# Side-Chain Recognition Between a Nanobody and an HPt Domain

The target was an HPt (histidine phosphotransfer) domain-containing protein from *Christensenella*, and the sequence used may represent only one domain of it.

Target sequence: MNREKLIAAGIDYDDGLKRMSGNEALYEKFLIKFLQDDNIHILGKSGQVDTDTVFRAVHTLKGVSATLGIKELAEACDVICKKIRAGETDYELNEVYRRYGNVAQAIEAEVK

Starting nanobody sequence: QVQLVESGGGLVQPGGSLRLSCVASGFTESERLRFHVGWFRQAPGKEREGLSLISLTSGSITSYSDSVKGRFTISRDNAKNTVYLQMNSLKPEDTAVYYCVATYPTAGGFTYYWGQGTQVTVSS

Structure prediction before any mutation:
């Protein structure tokens, strides 16, 4: 994969690689697996997602994103988690979608 | 282009079962990594209800809606490019048009591809 293109999309490649003990092939395999993320699809189910379901999905997505070096997405998820814990009901998922979509598009472009 | 074709709808008695099929084709190899395919339904005068989605690659299943949990099961057969919905213990409330749906997340939200729908009627 092109490291510079991934970094431009919001993937801290060096941080993610470090968490995979320098195993570049393993790290890139997990980036491809990230395209299959169930949690983003849970959030996208129209009209039927309760707050507990949102919390579980974004909390999981936060952890996966952080492990892969996708820091801005992890932070966007953390904002939602904190709002839900504070009892807020007017949180918006737009930034989560934006960060995930940009990252996913960059990873998909590197898959042949 | 992505194409979704549903079949298996019809008339069934309360307590009965049906199995819906959705043939999902026209995905590129890279697109298959990001799509989930599954089922939505719309009863007369009601909003669309998302039932469940399955990843074409991993086979991971999203949560079921509370209204069908324990009664409906989503599955796939990748060799046939087909996603199934097994519907057991059917109730009159399950009467709806059932749509096969493919979801594709983007930075702007989701792109949805819809089948034409298949009618399921549970007689009272």
């Amino acid at each position: 994969m092109n490291r510079e293109k991934l970094i431009a999309a919001g993937i801290d490649y060096d941080d993610g690689l470090k968490r995979m003990s320098g195993n570049e092939a393993l790290y890139e395999k997990f980036l491809i697996k990230f395209l299959q993320d169930d949690n983003i699809h849970i959030l996208g189910k129209s009209g039927q997602v309760d707050t507990d379901t949102v919390f579980r999905a974004v909390h999981t997505l936060k952890g996966v994103s952080a492990t892969l070096g996708i820091k801005e997405l992890a932070e966007a998820c953390d904002v939602i988690c904190k709002k839900i814990r504070a009892g807020e009901t007017d949180y918006e998922l737009n930034e989560v979608y934006r960060r995930y979509g940009n990252v996913a598009q960059a990873i998909e472009a590197e898959v042949k | 282009q992505v194409q979704l074709v549903e079949s298996g709808g019809g008339l069934v008695q309360p307590g009965g079962s049906l199995r819906l099929s959705c043939v999902a084709s026209g995905f590129t190899e890279s697109e298959r990594l990001r799509f989930h395919v599954g089922w939505f339904r719309q009863a007369p005068g009601k909003e669309r209800e998302g039932l469940s989605l399955i990843s074409l690659t991993s086979g991971s299943i999203t949560s079921y809606s509370d209204s069908v949990k324990g009664r409906f099961t989503i599955s796939r057969d990748n060799a046939k490019n087909t996603v199934y919905l097994q519907m057991n213990s059917l109730k009159p409330e399950d009467t709806a048009v059932y749509y096969c749906v493919a979801t594709y997340p983007t930075a702007g939200g989701f792109t949805y591809y819809w089948g034409q729908g298949t009618q399921v009627t549970v007689s009272s």

The site was mostly helical and joined two stretches of the target, Ile32 to Lys45 and Tyr97 to Val111, where nonpolar side chains lay among polar and charged ones. All structures and outcomes described here were computed predictions about the interface, not measurements. Each mutant was made from, and compared with, the running best, initially the starting nanobody.

## 1. L33N

Leu33, in the binder's CDR1, rested against Ile32, Leu35 and Val111 of the target. Consider L33N, which greatly worsened predicted binding. The mutant could not be placed reliably on the target. Asparagine is close to leucine in size, but its polar amide probably suited this nonpolar patch poorly.

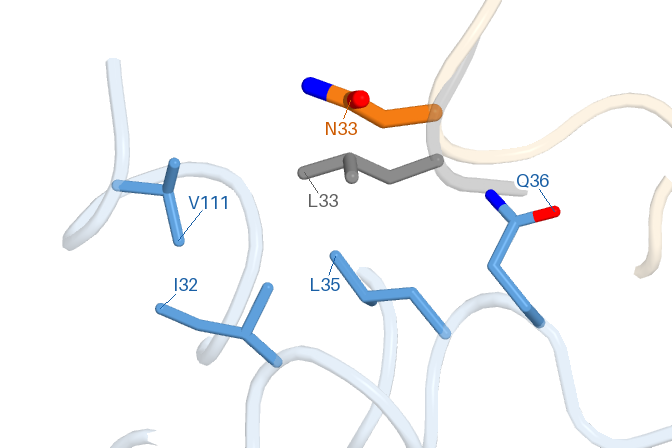
L33N beside target Ile32, Leu35 and Val111, with the old side chain gray, the new one orange and target residues blue. Only one of the repeated predictions is pictured each time, with dashes for its possible hydrogen bonds; only those that persist from model to model count as bonds in the text.

## 2. R34K

Arg34 of CDR1 packed against target Leu35, Ala104 and Glu108, formed a salt bridge with that glutamate and made a backbone hydrogen bond to target His41. R34K appeared to impair modelled binding severely. No dependable pose emerged. Lysine keeps the charge, so arginine's longer reach or broad guanidinium group may have mattered.

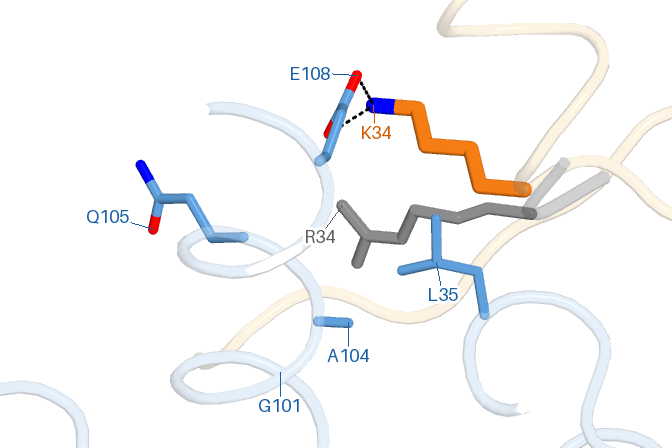
R34K near target Leu35, Ala104 and Glu108.

## 3. T57S

Thr57 of CDR2 lay against target Gln36. T57S was predicted to render the binder less potent than the running best. The bound arrangement was uncertain. Serine lacks threonine's methyl group, which may have supported packing or the shape of the loop.

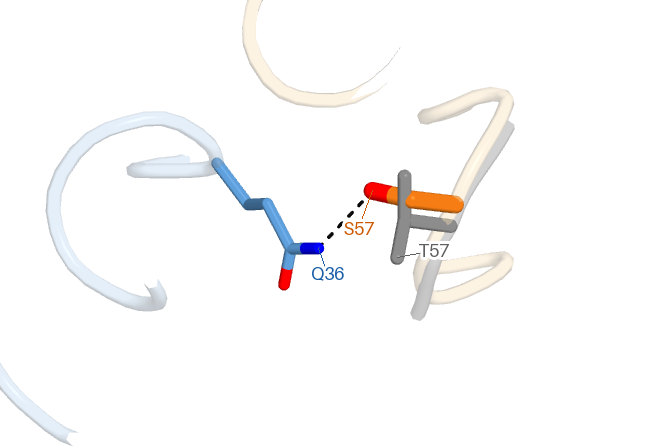
T57S beside target Gln36.

## 4. T62Y

Thr62, also in CDR2, contacted target Ile42. T62Y was expected to lower affinity sharply. The complex was not modelled with confidence, but a large aromatic ring may have found too little room there.

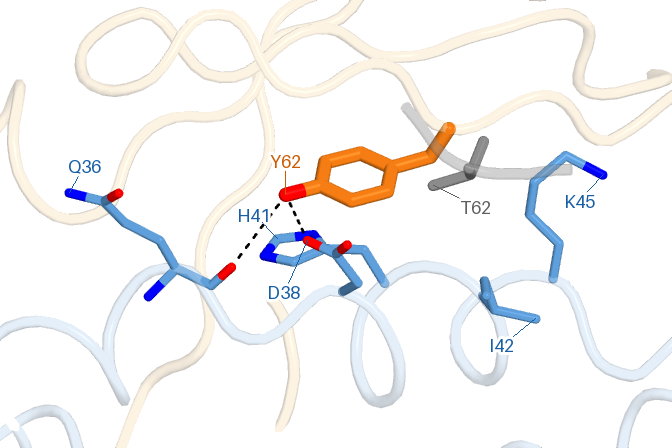
T62Y near target Asp38, His41, Ile42 and Lys45.

## 5. R34H+Y104R

Binder Arg34 and the CDR3 residue Tyr104 both engaged target Glu108, by a salt bridge and a hydrogen bond respectively. For the R34H+Y104R variant, the prediction was weaker binding. No trustworthy pose was available to apportion the loss. It was milder than with R34K, perhaps because the new arginine partly stood in for the old.

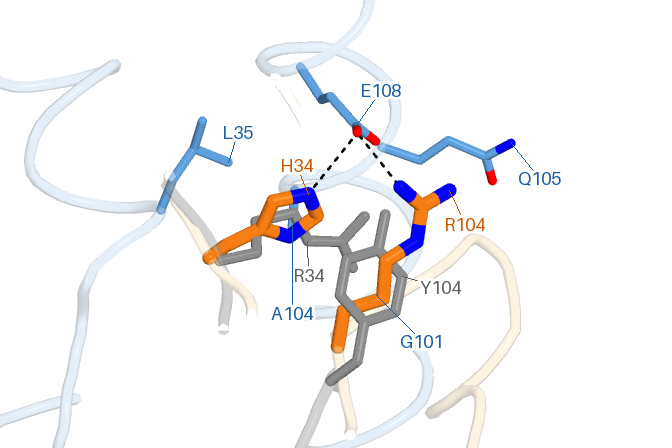
R34H+Y104R near target Leu35, Ala104 and Glu108.

## 6. S55L+F110I

Ser55 of CDR2 only grazed target Gln36, whereas Phe110 of CDR3 lay across target Ile40, His41, Gly44 and Tyr97. Consider S55L+F110I, which worsened computed binding. The new contacts could not be established, and either added bulk in CDR2 or the altered shape in CDR3 could have been responsible.

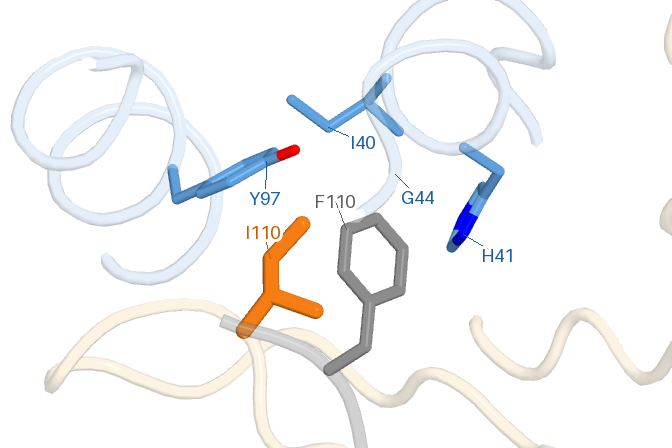
F110I near target Ile40, His41, Gly44 and Tyr97.

## 7. Y104E

Binder Tyr104 made a hydrogen bond to target Glu108. Y104E appeared to impair predicted binding markedly. Although no reliable structure resulted, the likely cost was a lost hydrogen-bond donor together with repulsion between two carboxylates.

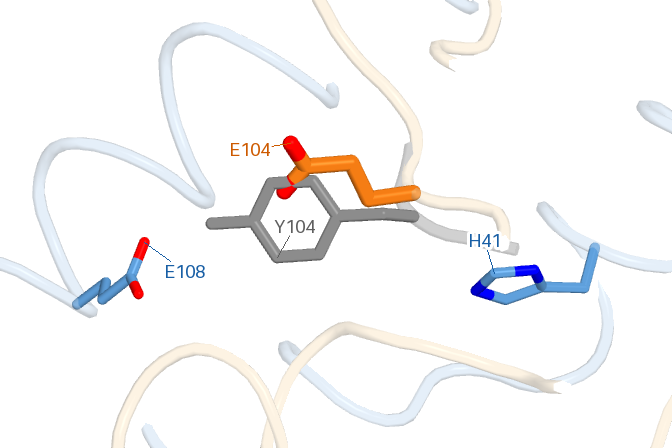
Y104E near target His41 and Glu108.

## 8. S55L

Binder Ser55, at the fringe of target Gln36, was next changed alone. S55L was predicted to render the binder far less potent than the running best. Its placement was uncertain, but leucine may have crowded the interface or distorted CDR2. The milder loss in mutant 6 hinted that F110I had softened the damage.

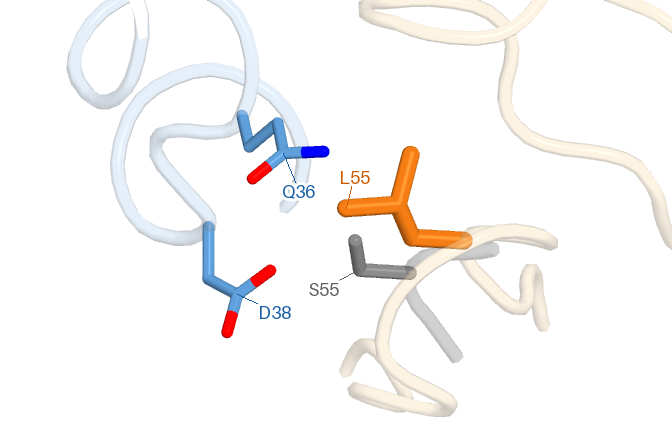
S55L near target Gln36 and Asp38.

## 9. L53F+Y104H

Leu53 of CDR2 brushed target His41 and Lys45, while binder Tyr104 bonded to target Glu108. L53F+Y104H was expected to lower affinity greatly. No credible pose was obtained. Phenylalanine may have been too bulky, or histidine too short to keep the hydrogen bond, but the two effects could not be separated.

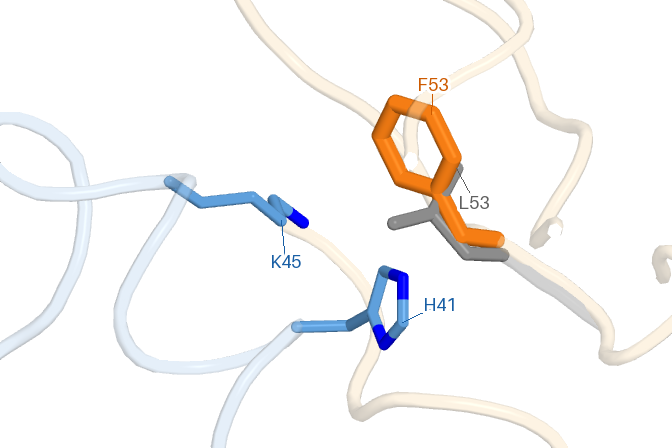
L53F near target His41 and Lys45.

## 10. P105V

Pro105 of CDR3 nestled against target Ile40, His41 and Tyr100. For the P105V variant, predicted binding was about the same, and the mutation was not kept. Valine still met target Ile40 and Tyr100, but not His41. Binder Arg34 lost its backbone hydrogen bond, Tyr104 its bond to target Glu108, and Ala107 its contact with target Gly101. A compact nonpolar residue apparently sufficed, though the contacts did not explain why these losses cost so little.

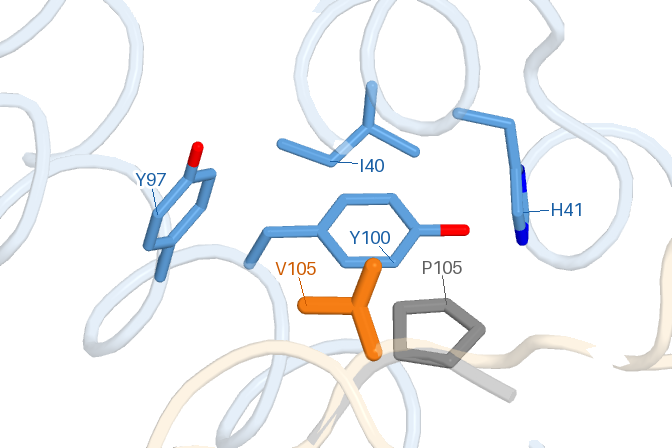
P105V near target Ile40, His41 and Tyr100.

## 11. A107W

Ala107 of CDR3 shared a backbone-to-backbone hydrogen bond with target Arg98 and sat against both that residue and target Gly101. Consider A107W, which made modelled binding much worse. The complex was poorly defined. So close an approach between backbones probably left no space for an indole ring.

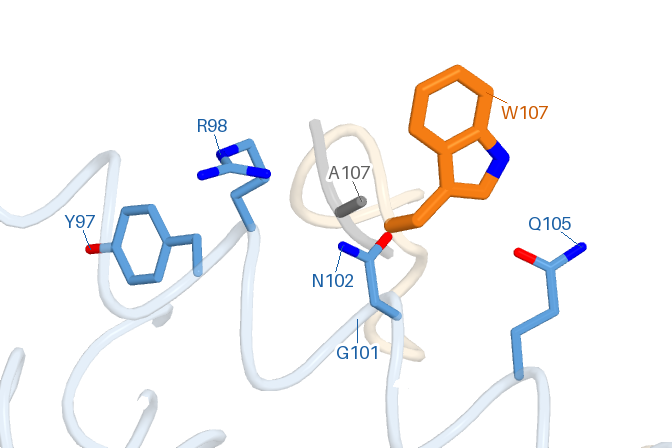
A107W near target Tyr97, Arg98 and Gly101.

## 12. H36R+F110V

His36 of CDR1 hydrogen-bonded to target Asp38 and His41, also packing against the latter. Binder Phe110 covered target Ile40, His41, Gly44 and Tyr97. H36R+F110V appeared to improve predicted binding and became the running best.

Binder Arg36 formed a salt bridge with target Asp38, bonded to the backbone of target Gln36 and Asp37, and stayed against target His41. Binder Val110 retained only target Gly44 and Tyr97. Elsewhere, binder Arg34 shifted its packing from target Glu108 to Tyr100, binder Ser30 reached target Val111, and binder Thr62 left target Ile42. This mutant alone could not show which mutation helped.

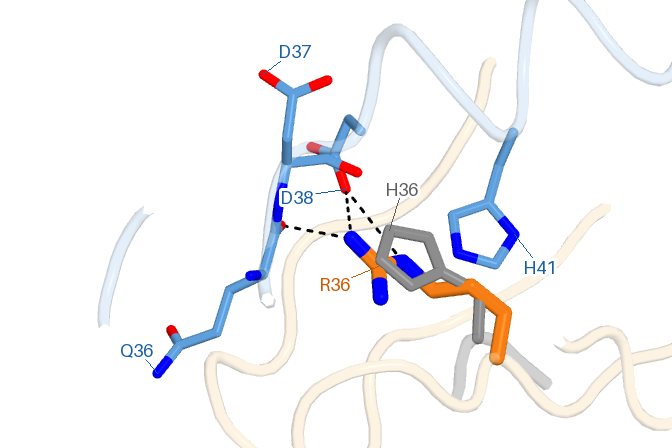
H36R near target Gln36, Asp37, Asp38 and His41.

## 13. R34Y

Binder Arg34 now lay along target Leu35, Tyr100 and Ala104, with its salt bridge and backbone hydrogen bond intact. R34Y was predicted to render the binder much less potent than the running best. The model gave no firm pose. Tyrosine offers a packing surface, but its rigid, neutral ring probably could not replace the ion pair with target Glu108.

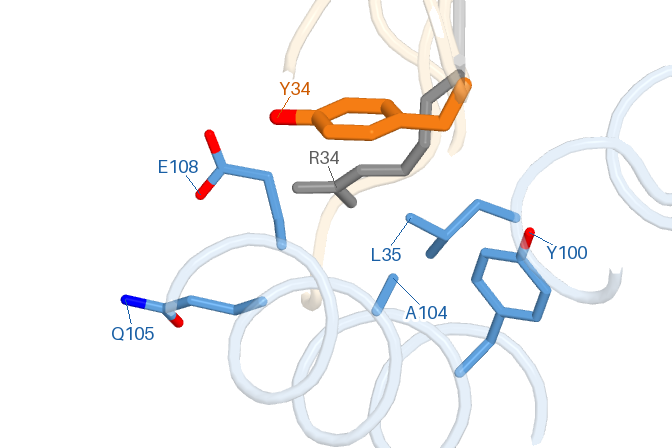
R34Y near target Leu35, Tyr100, Ala104 and Glu108.

## 14. R36H

Binder Arg36 paired with target Asp38 and bonded to the neighboring backbone. R36H, which restored histidine while keeping Val110, was expected to raise affinity and gave the new running best. Histidine again bonded to target Asp38 and His41. Binder Leu33 regained target Ile32 and binder Thr62 regained target Ile42, although binder Val110 lost target Tyr97.

The compact imidazole may have let the surfaces seat better than arginine did, despite the salt bridge. This design differed from the start only by F110V, which isolated that mutation as favorable.

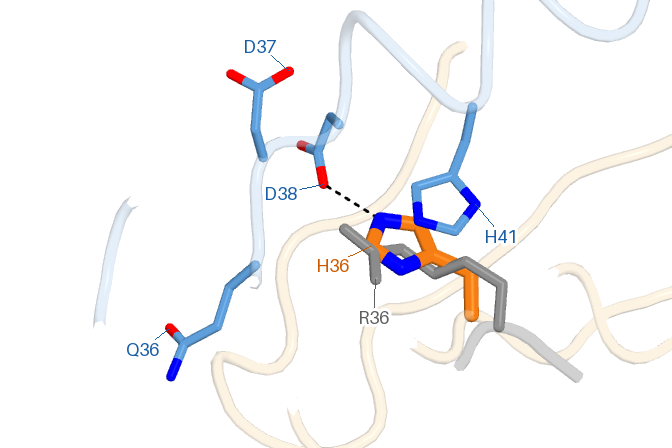
R36H near target Gln36, Asp37, Asp38 and His41.

## 15. R34I

Binder Arg34 still combined packing against target Leu35, Tyr100 and Ala104 with a salt bridge to target Glu108. For the R34I variant, the prediction was far weaker binding. Isoleucine kept the backbone hydrogen bond and touched target Leu35 and Glu108, but gave up the salt bridge and the other packing. New contacts elsewhere, including a hydrogen bond from binder Ser30 to target Glu108, apparently could not replace arginine's combination of charge and shape.

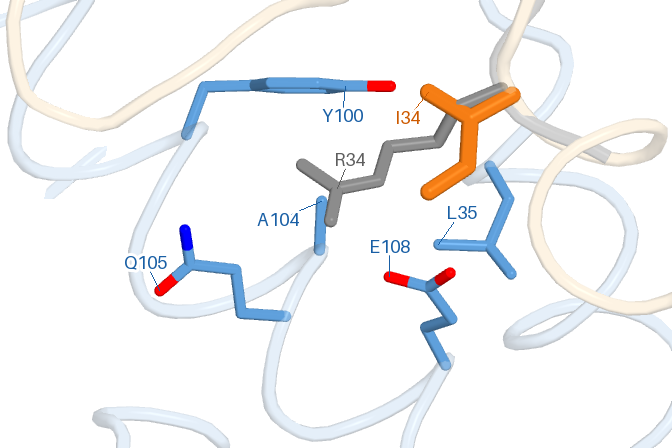
R34I near target Leu35, Tyr100, Ala104 and Glu108.

## 16. S60D+T103S

Ser60 of CDR2 hydrogen-bonded to target Asp38, and Thr103 of CDR3 to target His41. Consider S60D+T103S, which left computed binding essentially unchanged and was not carried forward. Binder Ser103 preserved its bond, suggesting that a hydroxyl was enough. Binder Asp60 exchanged a hydrogen bond for a like charge near target Asp38, and the contacts did not reveal why this was tolerated.

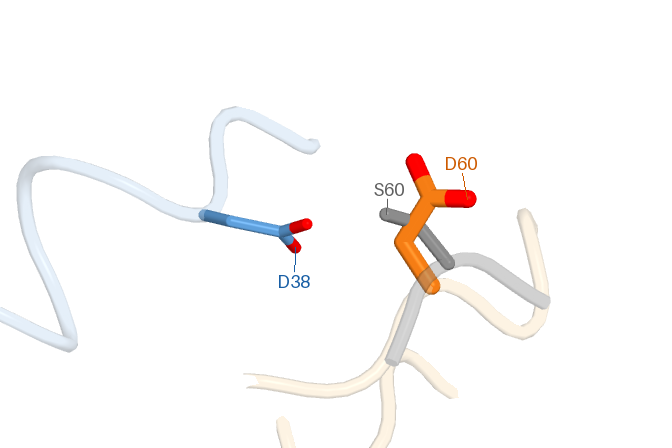
S60D beside target Asp38.

## 17. S30G+Y104T

Ser30 of CDR1 touched target Val111, and binder Tyr104 bonded to target Glu108. S30G+Y104T appeared to impair modelled binding severely. Glycine merely skimmed target Glu108, and threonine scarcely reached target His41. Packing also shifted, with binder Leu33 losing target Ile32 and binder Arg34 losing target Tyr100. The missing tyrosine hydrogen bond was a plausible cause, but extra flexibility from glycine could also have contributed.

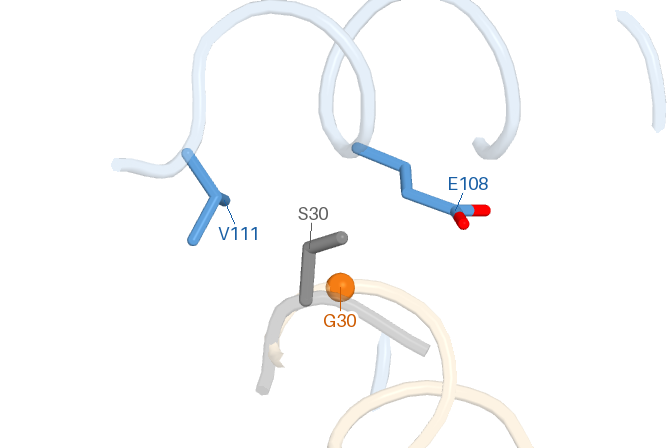
S30G near target Glu108 and Val111.

## 18. E31S

Glu31 of CDR1 made only glancing contact with target Glu108. E31S was predicted to render the binder more potent than the running best, and it was kept. Serine remained just as peripheral, while binder Ser30 and Thr57 lost their packing against target Val111 and Gln36, respectively. These contacts did not account for the gain, but removing a negative charge near target Glu108 may have eased repulsion.

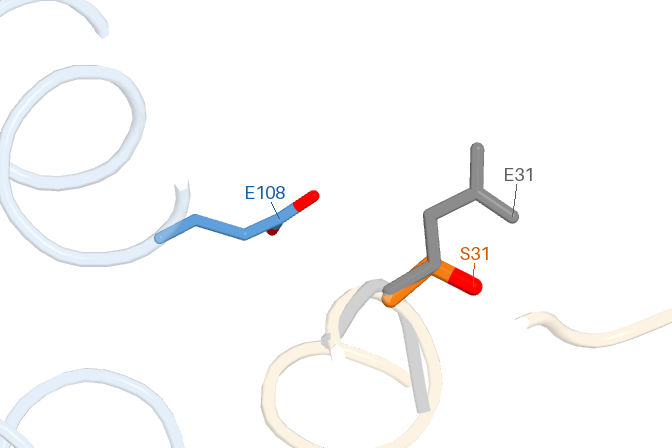
E31S beside target Glu108.

## The final design and what the target favored

The best design overall was mutant 18, which carried E31S+F110V. It was predicted to bind far better than the start, and its interface was modelled with confidence.

Final nanobody sequence: QVQLVESGGGLVQPGGSLRLSCVASGFTESSRLRFHVGWFRQAPGKEREGLSLISLTSGSITSYSDSVKGRFTISRDNAKNTVYLQMNSLKPEDTAVYYCVATYPTAGGVTYYWGQGTQVTVSS

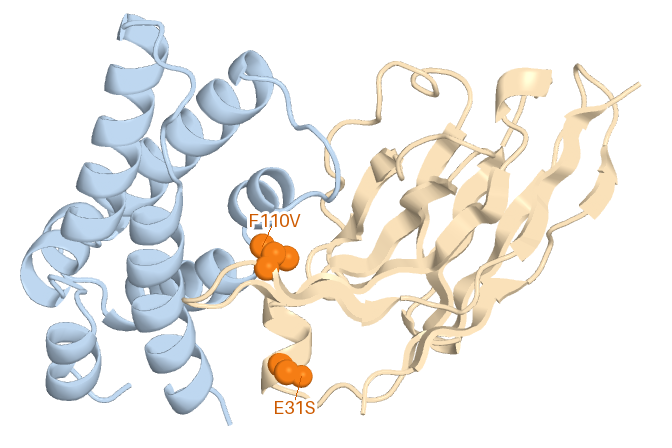
The final complex, with the target pale blue, the binder pale orange and the side chains changed by E31S+F110V as orange spheres.

In CDR1, the predictions favored a nonpolar Leu33 against the target's Ile32, Leu35 and Val111, and Arg34 for both packing and pairing with target Glu108. No replacement tried for that arginine served, not even lysine. At binder position 36, facing target Asp38 and His41, histidine was preferred to arginine.

In CDR3, they favored retaining Tyr104 as a hydrogen-bond partner for target Glu108, with compact residues nearby: proline or valine at 105, alanine at 107, and valine over phenylalanine at 110. In CDR2, they favored keeping the small polar Ser55, Thr57 and Thr62.

The predictions argued against bulky side chains at binder positions 55, 62 and 107, and against acidic ones at 31 and 104, near target Glu108. Close fit seemed to matter more than added contact, since neither the wider packing of binder Phe110 nor the extra salt bridge of binder Arg36 was preferred to its smaller alternative.